# Designing a minibinder against an archaeal acyl-CoA hydrolase

The binder covered an exposed strand edge of an archaeal acyl-CoA hydrolase, a neighboring helix and loop, and the target's C-terminal helix and tail.

Target sequence: MANEDQKSWKDSYTAIERLVLPPDTNIFNALYGGRLVEWIDNVASIVSFKHSRRRTVTGSMDSIFFLSQIRMGDIVTMKGRINYVGKTTMEIEVDVFSEESLTGERKFATKAYLTYVAIDQNGKATSVPRLKLETEDDKRRFKEGEERSRERTAKLNSVKEEAKAYDLS

Starting binder, 67 residues: GWRLNMFRDLDEDLVIYILYRIDEETGKEYTQLYIERDGKTKLFTFDADGNLIAKADDPSLSEVLDS

Here is the predicted structure of the unmutated complex.
């Protein structure tokens, strides 16, 4: 079957809530940054699997900011939505909220853009279904995601040159 | 706060994490470059002026992100 089928972003939408437990936190009861990154990546990976039904790997994470502390006992809500697809790539936005469990006070914690690449059994990039653009919001997200994809490619080349310089030393 | 970027190049078996951090004691910014390539990892730490101030072959990524 050709990989020309279109899918709605709603077919892959994923929302997960997690309670922040003591093992997730440092000695000051703040959620480890690495744990939050892992949770964000997991949500995005699920979205990528549901869209592509292929094996996938994380291709990039764009500027995840950790501005406010999330504390032990808080509820973290992570909402993953696909914005944009290239030939083999999927850009997924993960919106992160925290909520005090006893009061219900909720705040925006961060937003992340992740790129996932579909791969075949040999680890080679492979095609993904197209994304249906049904609303103006869908079209805007797709256009903005396409622009981020171009910027991402340019930045990768620069970062690779810098990394090779330090890796050789 | 702090900030994270990550990039992967499948053809070169290369993963790069860039961490933009602030030293809480001094208030000074620093940057960490964590490179995974061919199953090996290296960590480089740079001061605000871009000077390399530390290099390590570990710790693991989770230890770096959680530090």
């Amino acid at each position: 079957m050709a990989n020309e089928d279109q899918k709605s972003w709603k077919d892959s939408y994923t929302a997960i809530e997690r309670l922040v437990l003591p093992p997730d936190t440092n000695i000051f009861n703040a959620l480890y940054g690495g744990r939050l990154v892992e949770w964000i990546d997991n949500v995005a990976s699920i979205v990528s699997f549901k869209h592509s039904r292929r094996r996938t790997v994380t291709g990039s994470m764009d500027s995840i900011f950790f501005l406010s502390q999330i504390r032990m006992g808080d509820i973290v809500t992570m909402k993953g939505r696909i914005n944009y697809v290239g030939k083999t790539t999927m850009e997924i936005e993960v919106d992160v909220f925290s909520e005090e469990s006893l009061t219900g006070e909720r705040k925006f914690a961060t937003k992340a853009y992740l790129t996932y690449v579909a791969i075949d059994q040999n680890g080679k990039a492979t095609s993904v279904p197209r994304l249906k653009l049904e609303t103006e919001d869908d079209k805007r997200r797709f256009k903005e995601g396409e622009e981020r994809s171009r910027e991402r490619t340019a930045k990768l080349n620069s970062v690779k040159e810098e990394a090779k310089a330090y890796d050789l030393s | 706060g702090w900030r994270l970027n990550m990039f992967r190049d499948l053809d070169e078996d290369l993963v790069i994490y860039i961490l933009y951090r602030i030293d809480e004691e001094t208030g000074k910014e620093y940057t960490q470059l964590y490179i995974e390539r061919d199953g090996k990892t290296k960590l480089f730490t740079f001061d605000a002026d871009g000077n390399l101030i530390a290099k390590a072959d570990d710790p693991s990524l989770s230890e770096v992100l959680d530090s």

The binder's first strand paired with the target between Thr58 and Phe66. Its other strands faced the target's Lys155 to Ser169, and its helix lay near the target's Gly34. All structures and outcomes here were computed from modelled interfaces, and none was measured.

Each trial was compared with the parent sequence, the best design up to that point. Below, residues belong to the binder unless assigned to the target.

## Trial 1: Phe7 to Tyr, Lys42 to Asp

With Phe7 to Tyr and Lys42 to Asp, the binder was predicted to bind much like the parent sequence, which was retained. In the first strand, Tyr7 stayed against target Lys155 and Leu156 but left Val159. In the fourth, Asp42 lost the lysine's salt bridge and hydrogen bond to target Asp167, suggesting that these were dispensable or that the tyrosine compensated.

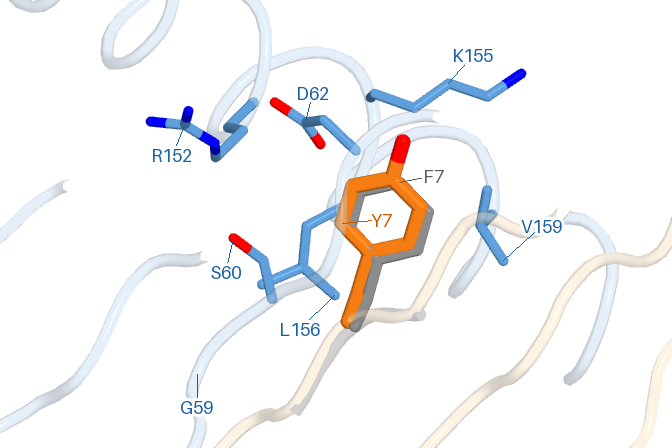
Phe7 to Tyr near target Lys155, Leu156 and Val159, with the old side chain gray, the new one orange and target residues blue. Only one of the repeated predictions is pictured each time, with dashes for its possible hydrogen bonds; the description keeps to bonds found in a majority of the models.

## Trial 2: Trp2 to Phe

In silico, Trp2 to Phe left affinity about the same and was not kept. Both rings, at the start of the first strand, rested against target Gly33 and Phe66, and the backbone hydrogen bond to Phe66 survived. The smaller aromatic apparently sufficed.

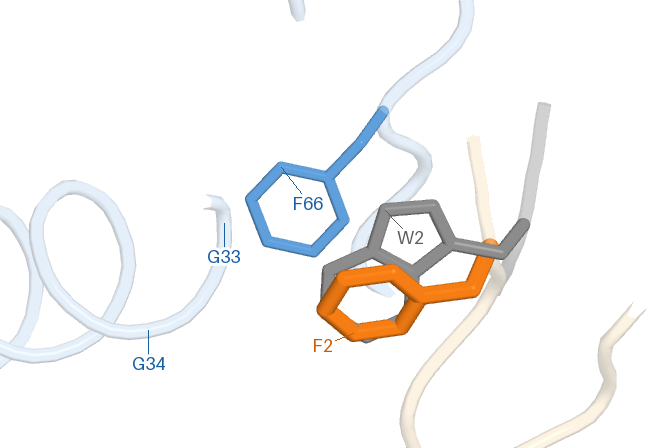
Trp2 to Phe beside target Gly33, Gly34 and Phe66.

## Trial 3: Arg3 to Glu, Ser62 to Met

The substitutions Arg3 to Glu and Ser62 to Met enhanced predicted affinity, and both entered the parent sequence. Glu3 kept the arginine's contacts with target Ser63 and Phe65 and added a hydrogen bond to Ser63. In the helix, Met62 reached target Gly34, whereas serine had made no steady contact. Glycine leaves backbone exposed for a long nonpolar side chain to cover. Either change could have supplied the gain.

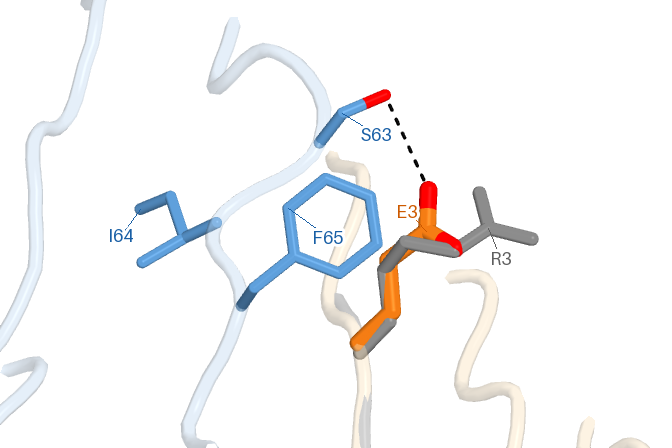
Arg3 to Glu beside target Ser63, Ile64 and Phe65.

## Trial 4: Asp66 to Asn

Applied to the parent sequence, Asp66 to Asn favored binding in the model and was carried forward. Both residues, at the end of the helix, touched target Tyr32 and hydrogen-bonded to the backbone of target Gly34, so the contacts did not explain the gain. Possibly a neutral amide, which both donates and accepts hydrogen bonds, suited this backbone better than a charged group.

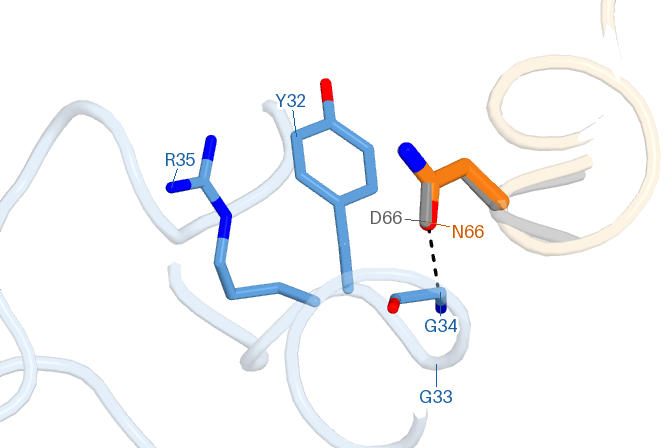
Asp66 to Asn near target Tyr32, Gly34 and Arg35.

## Trial 5: Phe7 to Tyr, Leu33 to Lys, Lys55 to Glu

With Phe7 to Tyr, Leu33 to Lys and Lys55 to Glu, the binder was predicted to bind more tightly, and all three were adopted. In the third strand, Leu33 had simply rested against target Tyr166. Lys33 preserved that contact, hydrogen-bonded to the tyrosine and formed a salt bridge with target Glu162. Tyr7 touched target Lys155 and Val159 but no longer Leu156, and position 55, in the fifth strand, lost a glancing contact with target Ser169.

Nearby, Ile35 gained contact with target Tyr166 and Leu168, while Glu12 lost its salt bridge to target Lys160. Lys33 offered the clearest chemical rationale, although it was not tested alone.

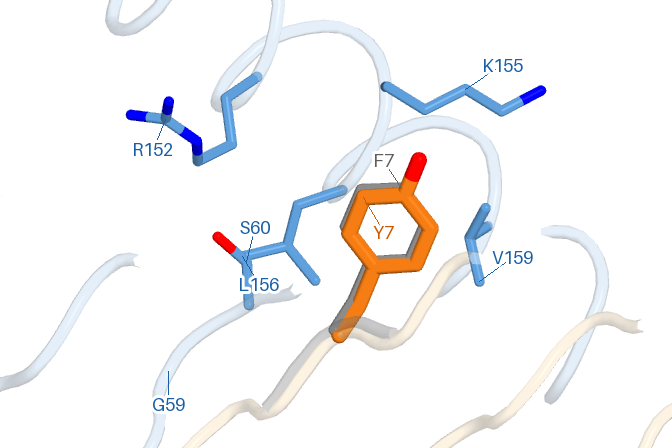
Phe7 to Tyr near target Lys155, Leu156 and Val159.

## Trial 6: Trp2 to Phe

In silico, Trp2 to Phe did not appreciably alter the affinity of the updated parent sequence, so tryptophan stayed. Phenylalanine again reproduced the contacts with target Gly33 and Phe66, including the backbone hydrogen bond.

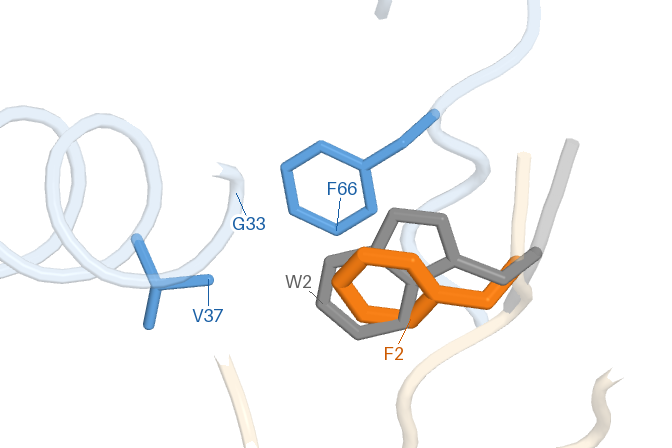
Trp2 to Phe near target Gly33, Val37 and Phe66.

## Trial 7: Glu3 to Ser, Glu12 to Met

The substitutions Glu3 to Ser and Glu12 to Met were roughly neutral for predicted affinity and were dropped. Ser3 still touched target Phe65 but lost the hydrogen bond to Ser63. Met12, in a loop, met target Lys160, where the glutamate had no steady partner. Either both changes mattered little or they offset each other.

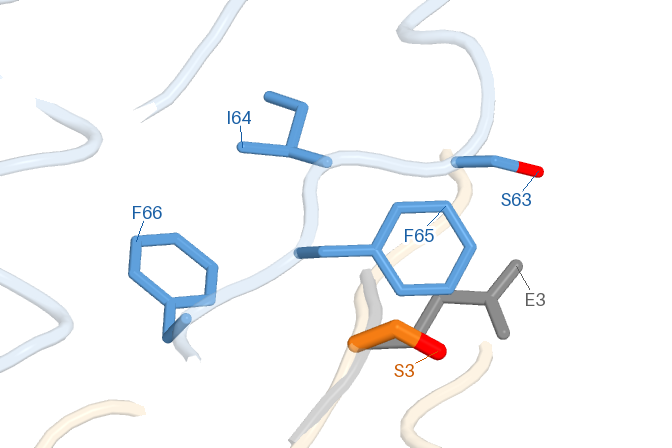
Glu3 to Ser beside target Ser63 and Phe65.

## Trial 8: Leu4 to Tyr, Tyr7 to Phe, Arg8 to Met

Applied together, Leu4 to Tyr, Tyr7 to Phe and Arg8 to Met strongly disfavored predicted binding and were rejected. Leu4 had touched target Val37 and made backbone hydrogen bonds to target Ser63 and Ile64. Tyr4 also reached target Met61 and Phe65 but lost the Ile64 bond. Phe7 shifted from target Val159 toward Arg152 and Leu156, and Met8 lacked the arginine's hydrogen bond to the backbone of target Thr58.

Trp2 and Asn5 also lost hydrogen bonds, to target Phe66 and Ser63 respectively. The strand pairing seemed to have loosened, perhaps around the larger ring at position 4.

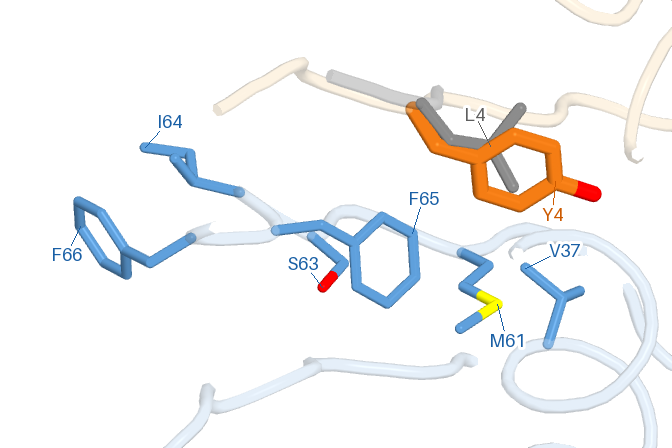
Leu4 to Tyr among target Val37, Met61, Ile64 and Phe65.

## Trial 9: Leu4 to Pro, Leu14 to His

With Leu4 to Pro and Leu14 to His, the binder was predicted to bind far more loosely, and the parent sequence stood. The variant could not be placed reliably, so its contacts were unknown. Proline lacks the amide hydrogen used in strand pairing, making it a likely cause. Histidine, however, also replaced a second-strand leucine that had touched target Lys160 and Ala163.

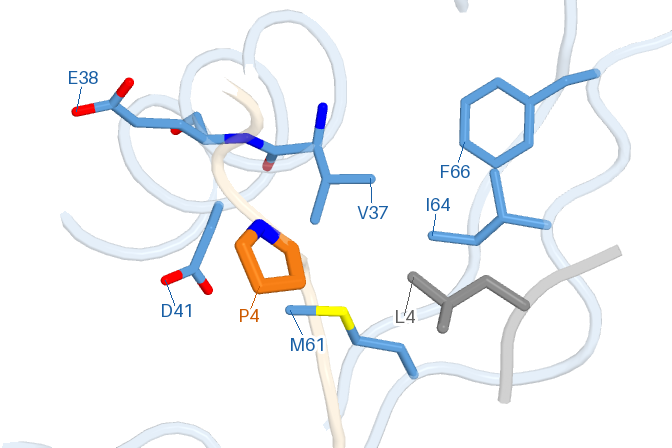
Leu4 to Pro near target Val37, Met61 and Ile64, with the variant overlaid on the earlier design's pose.

## Trial 10: Leu4 to Trp, Phe46 to Trp

In silico, Leu4 to Trp and Phe46 to Trp lowered affinity sharply, and neither was kept. Trp4 retained the leucine's contacts and spread onto target Gly33 and Phe66, while Trp2 lost touch with Gly33. In the fourth strand, Trp46 met target Tyr166 as phenylalanine had. Crowding around position 4 was plausible, though a cost at position 46 could not be excluded.

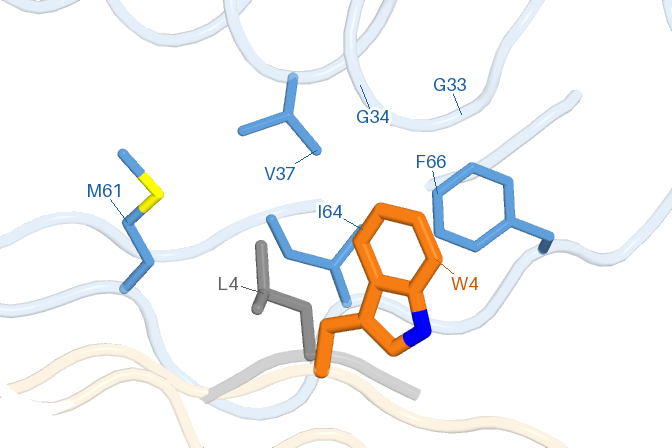
Leu4 to Trp near target Gly33, Val37 and Phe66.

## Trial 11: Glu3 to Leu, Arg8 to Lys

The substitutions Glu3 to Leu and Arg8 to Lys reduced predicted affinity and were discarded. Lys8 reproduced the arginine's contacts with target Thr58 and Gly59. Leu3 still touched target Ser63 and Phe65, but both it and Asn5 lost a hydrogen bond to Ser63. A polar environment may suit that serine, although trial 7 suggested the bond from position 3 was not essential.

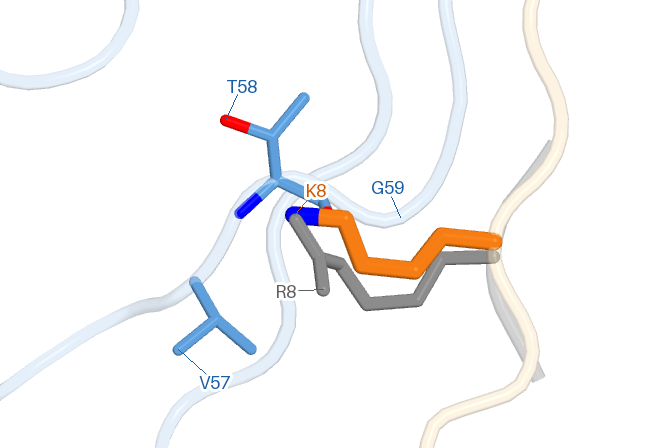
Arg8 to Lys beside target Val57, Thr58 and Gly59.

## Trial 12: Glu36 to Ala, Arg37 to Ile

Applied to the third strand, Glu36 to Ala and Arg37 to Ile were about binding-neutral in the model and were not adopted. Glu36 had only grazed target Leu168, and alanine made no steady contact. Ile37 stayed against Leu168 but gave up the arginine's hydrogen bonds to the backbone of target Ala163 and Tyr166. Nonpolar contact may have compensated, as Ile35 now reached Ala163.

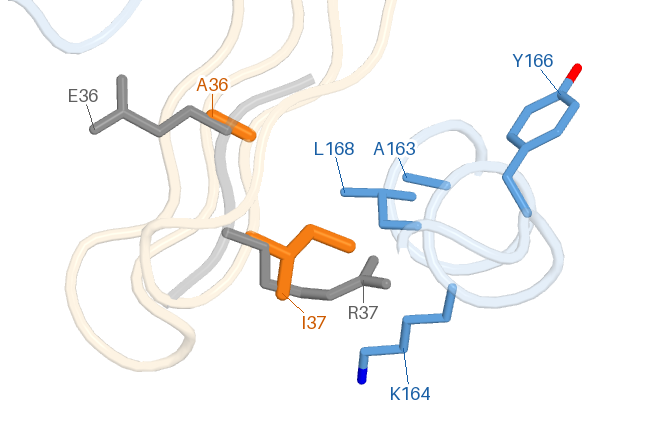
Arg37 to Ile and Glu36 to Ala near target Ala163, Tyr166 and Leu168.

## Trial 13: Lys33 to Ile, Asn66 to Arg

With Lys33 to Ile and Asn66 to Arg, the binder was predicted to bind much more loosely, so the parent sequence remained. Ile33 touched target Tyr166 but lost the hydrogen bond to it and the salt bridge to target Glu162. Asn66 had by now been hydrogen-bonding to the backbone of target Gly34 and Arg35. Arginine lost those bonds and brought a positive charge close to Arg35. Both changes probably carried a cost.

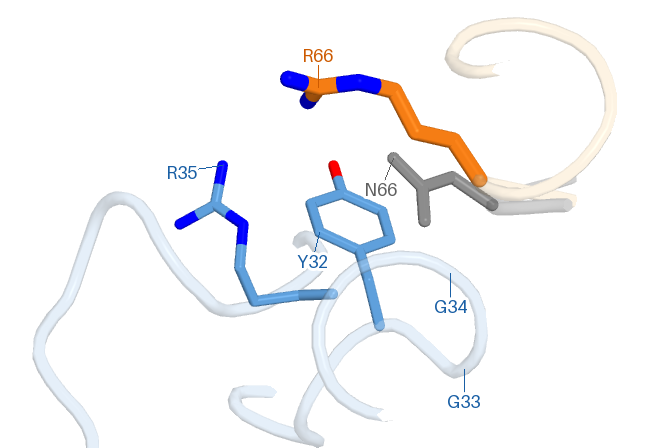
Asn66 to Arg near target Tyr32, Gly34 and Arg35.

## Trial 14: Leu65 to Met

In silico, Leu65 to Met left affinity essentially unchanged, and leucine was retained. From the helix, methionine covered target Gly34 as leucine had and extended to target Val37. Either nonpolar side chain appeared adequate.

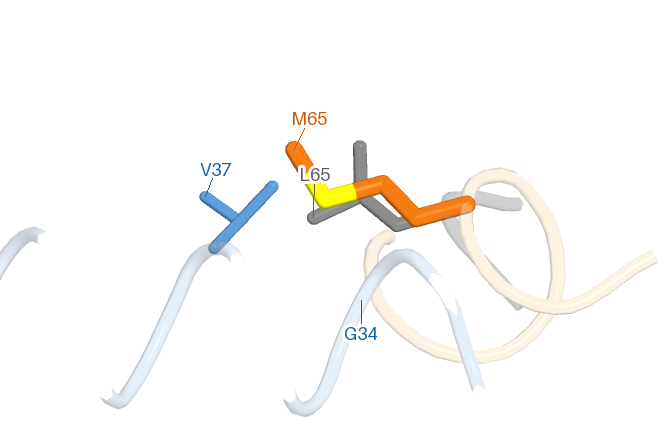
Leu65 to Met beside target Gly34 and Val37.

## Trial 15: Tyr7 to Pro, Asn66 to Asp

The substitutions Tyr7 to Pro and Asn66 to Asp greatly reduced predicted affinity and were rejected. No reliable bound arrangement emerged. Aspartate reversed the gain of trial 4, but earlier designs had docked with it. Proline was therefore the likelier disruption, since it removed the ring facing target Lys155 and Val159 and could distort the pairing strand.

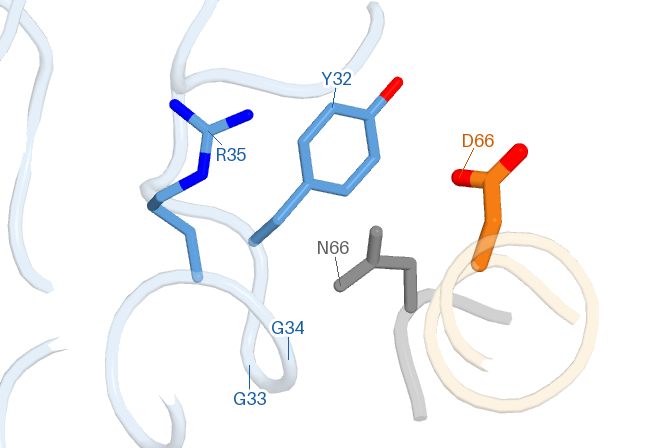
Asn66 to Asp near target Tyr32, Gly34 and Arg35, with the variant overlaid on the earlier design's pose.

## Trial 16: Asp9 to Ala, Arg37 to Trp, Leu65 to Lys

Applied together, Asp9 to Ala, Arg37 to Trp and Leu65 to Lys strongly disfavored predicted binding and were dropped. Ala9, ending the first strand, lost the salt bridge to target Lys160, although Asp11 formed one instead. Trp37 gave up the arginine's hydrogen bonds and moved from target Leu168 to Ala163 and Lys164. Lys65 placed a charge over target Gly34, and Leu4 lost contact with target Val37. Trial 12 had tolerated losing those hydrogen bonds, so bulk or altered charge seemed likelier causes.

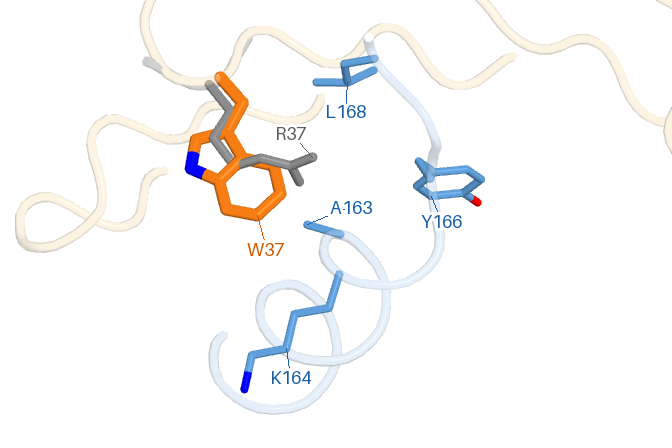
Arg37 to Trp near target Ala163, Lys164 and Leu168.

## Trial 17: Thr41 to Phe, Phe44 to Gly

With Thr41 to Phe and Phe44 to Gly, both in the fourth strand, the binder was predicted to bind more loosely, and neither was kept. Position 41 made no steady target contact before or after. Phe44 had rested against target Tyr166 and Leu168, whereas glycine only brushed Tyr166, and Arg37 lost its hydrogen bonds to the target backbone. Removing the ring probably deprived the target's tail of support, and glycine may also have weakened the strand.

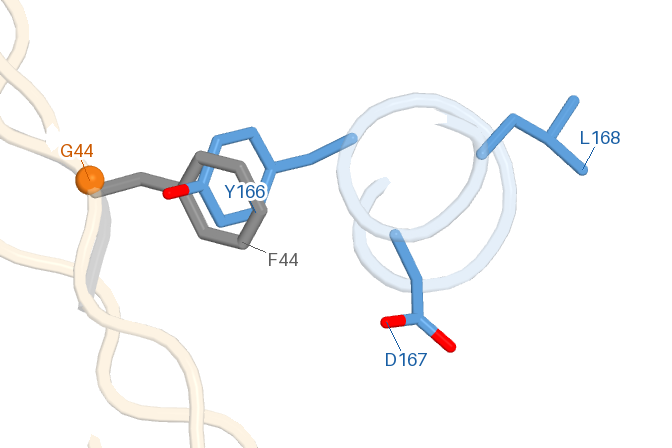
Phe44 to Gly near target Tyr166, Asp167 and Leu168.

## The resulting design

The best design was that of trial 5, with Glu3, Tyr7, Lys33, Glu55, Met62 and Asn66. It was predicted to bind far better than the starting binder, through a confidently modelled interface.

Final sequence: GWELNMYRDLDEDLVIYILYRIDEETGKEYTQKYIERDGKTKLFTFDADGNLIAEADDPSLMEVLNS

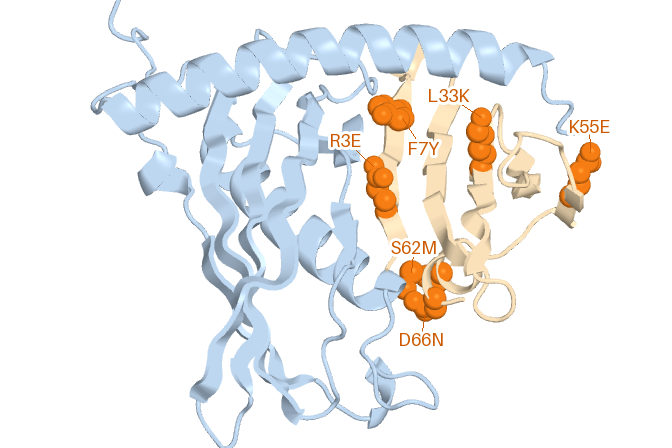
The final complex, with the target pale blue, the binder pale orange and side chains that differ from the start as orange spheres.

## What this target wants from a binder

The predictions favored an unbroken strand at binder positions 2 to 9, paired with target Thr58 to Phe66. It carried Trp or Phe at 2, leucine at 4, polar residues at 3 and 5 around target Ser63, an aromatic at 7, and Asp9 opposite target Lys160.

At the target's C-terminal end, they favored Lys33 between target Glu162 and Tyr166, with Ile35, Phe44 and Phe46 supporting the tail. Position 37 accepted Arg or Ile. Around target Gly34, they favored Met62, Leu or Met at 65, and neutral Asn66, the only gain isolated by a single substitution.

The features to avoid were inferred mostly from combined substitutions: proline in the pairing strand, large rings at 4 or 37, glycine at 44, and charged side chains at 65 or 66, particularly a positive one beside target Arg35.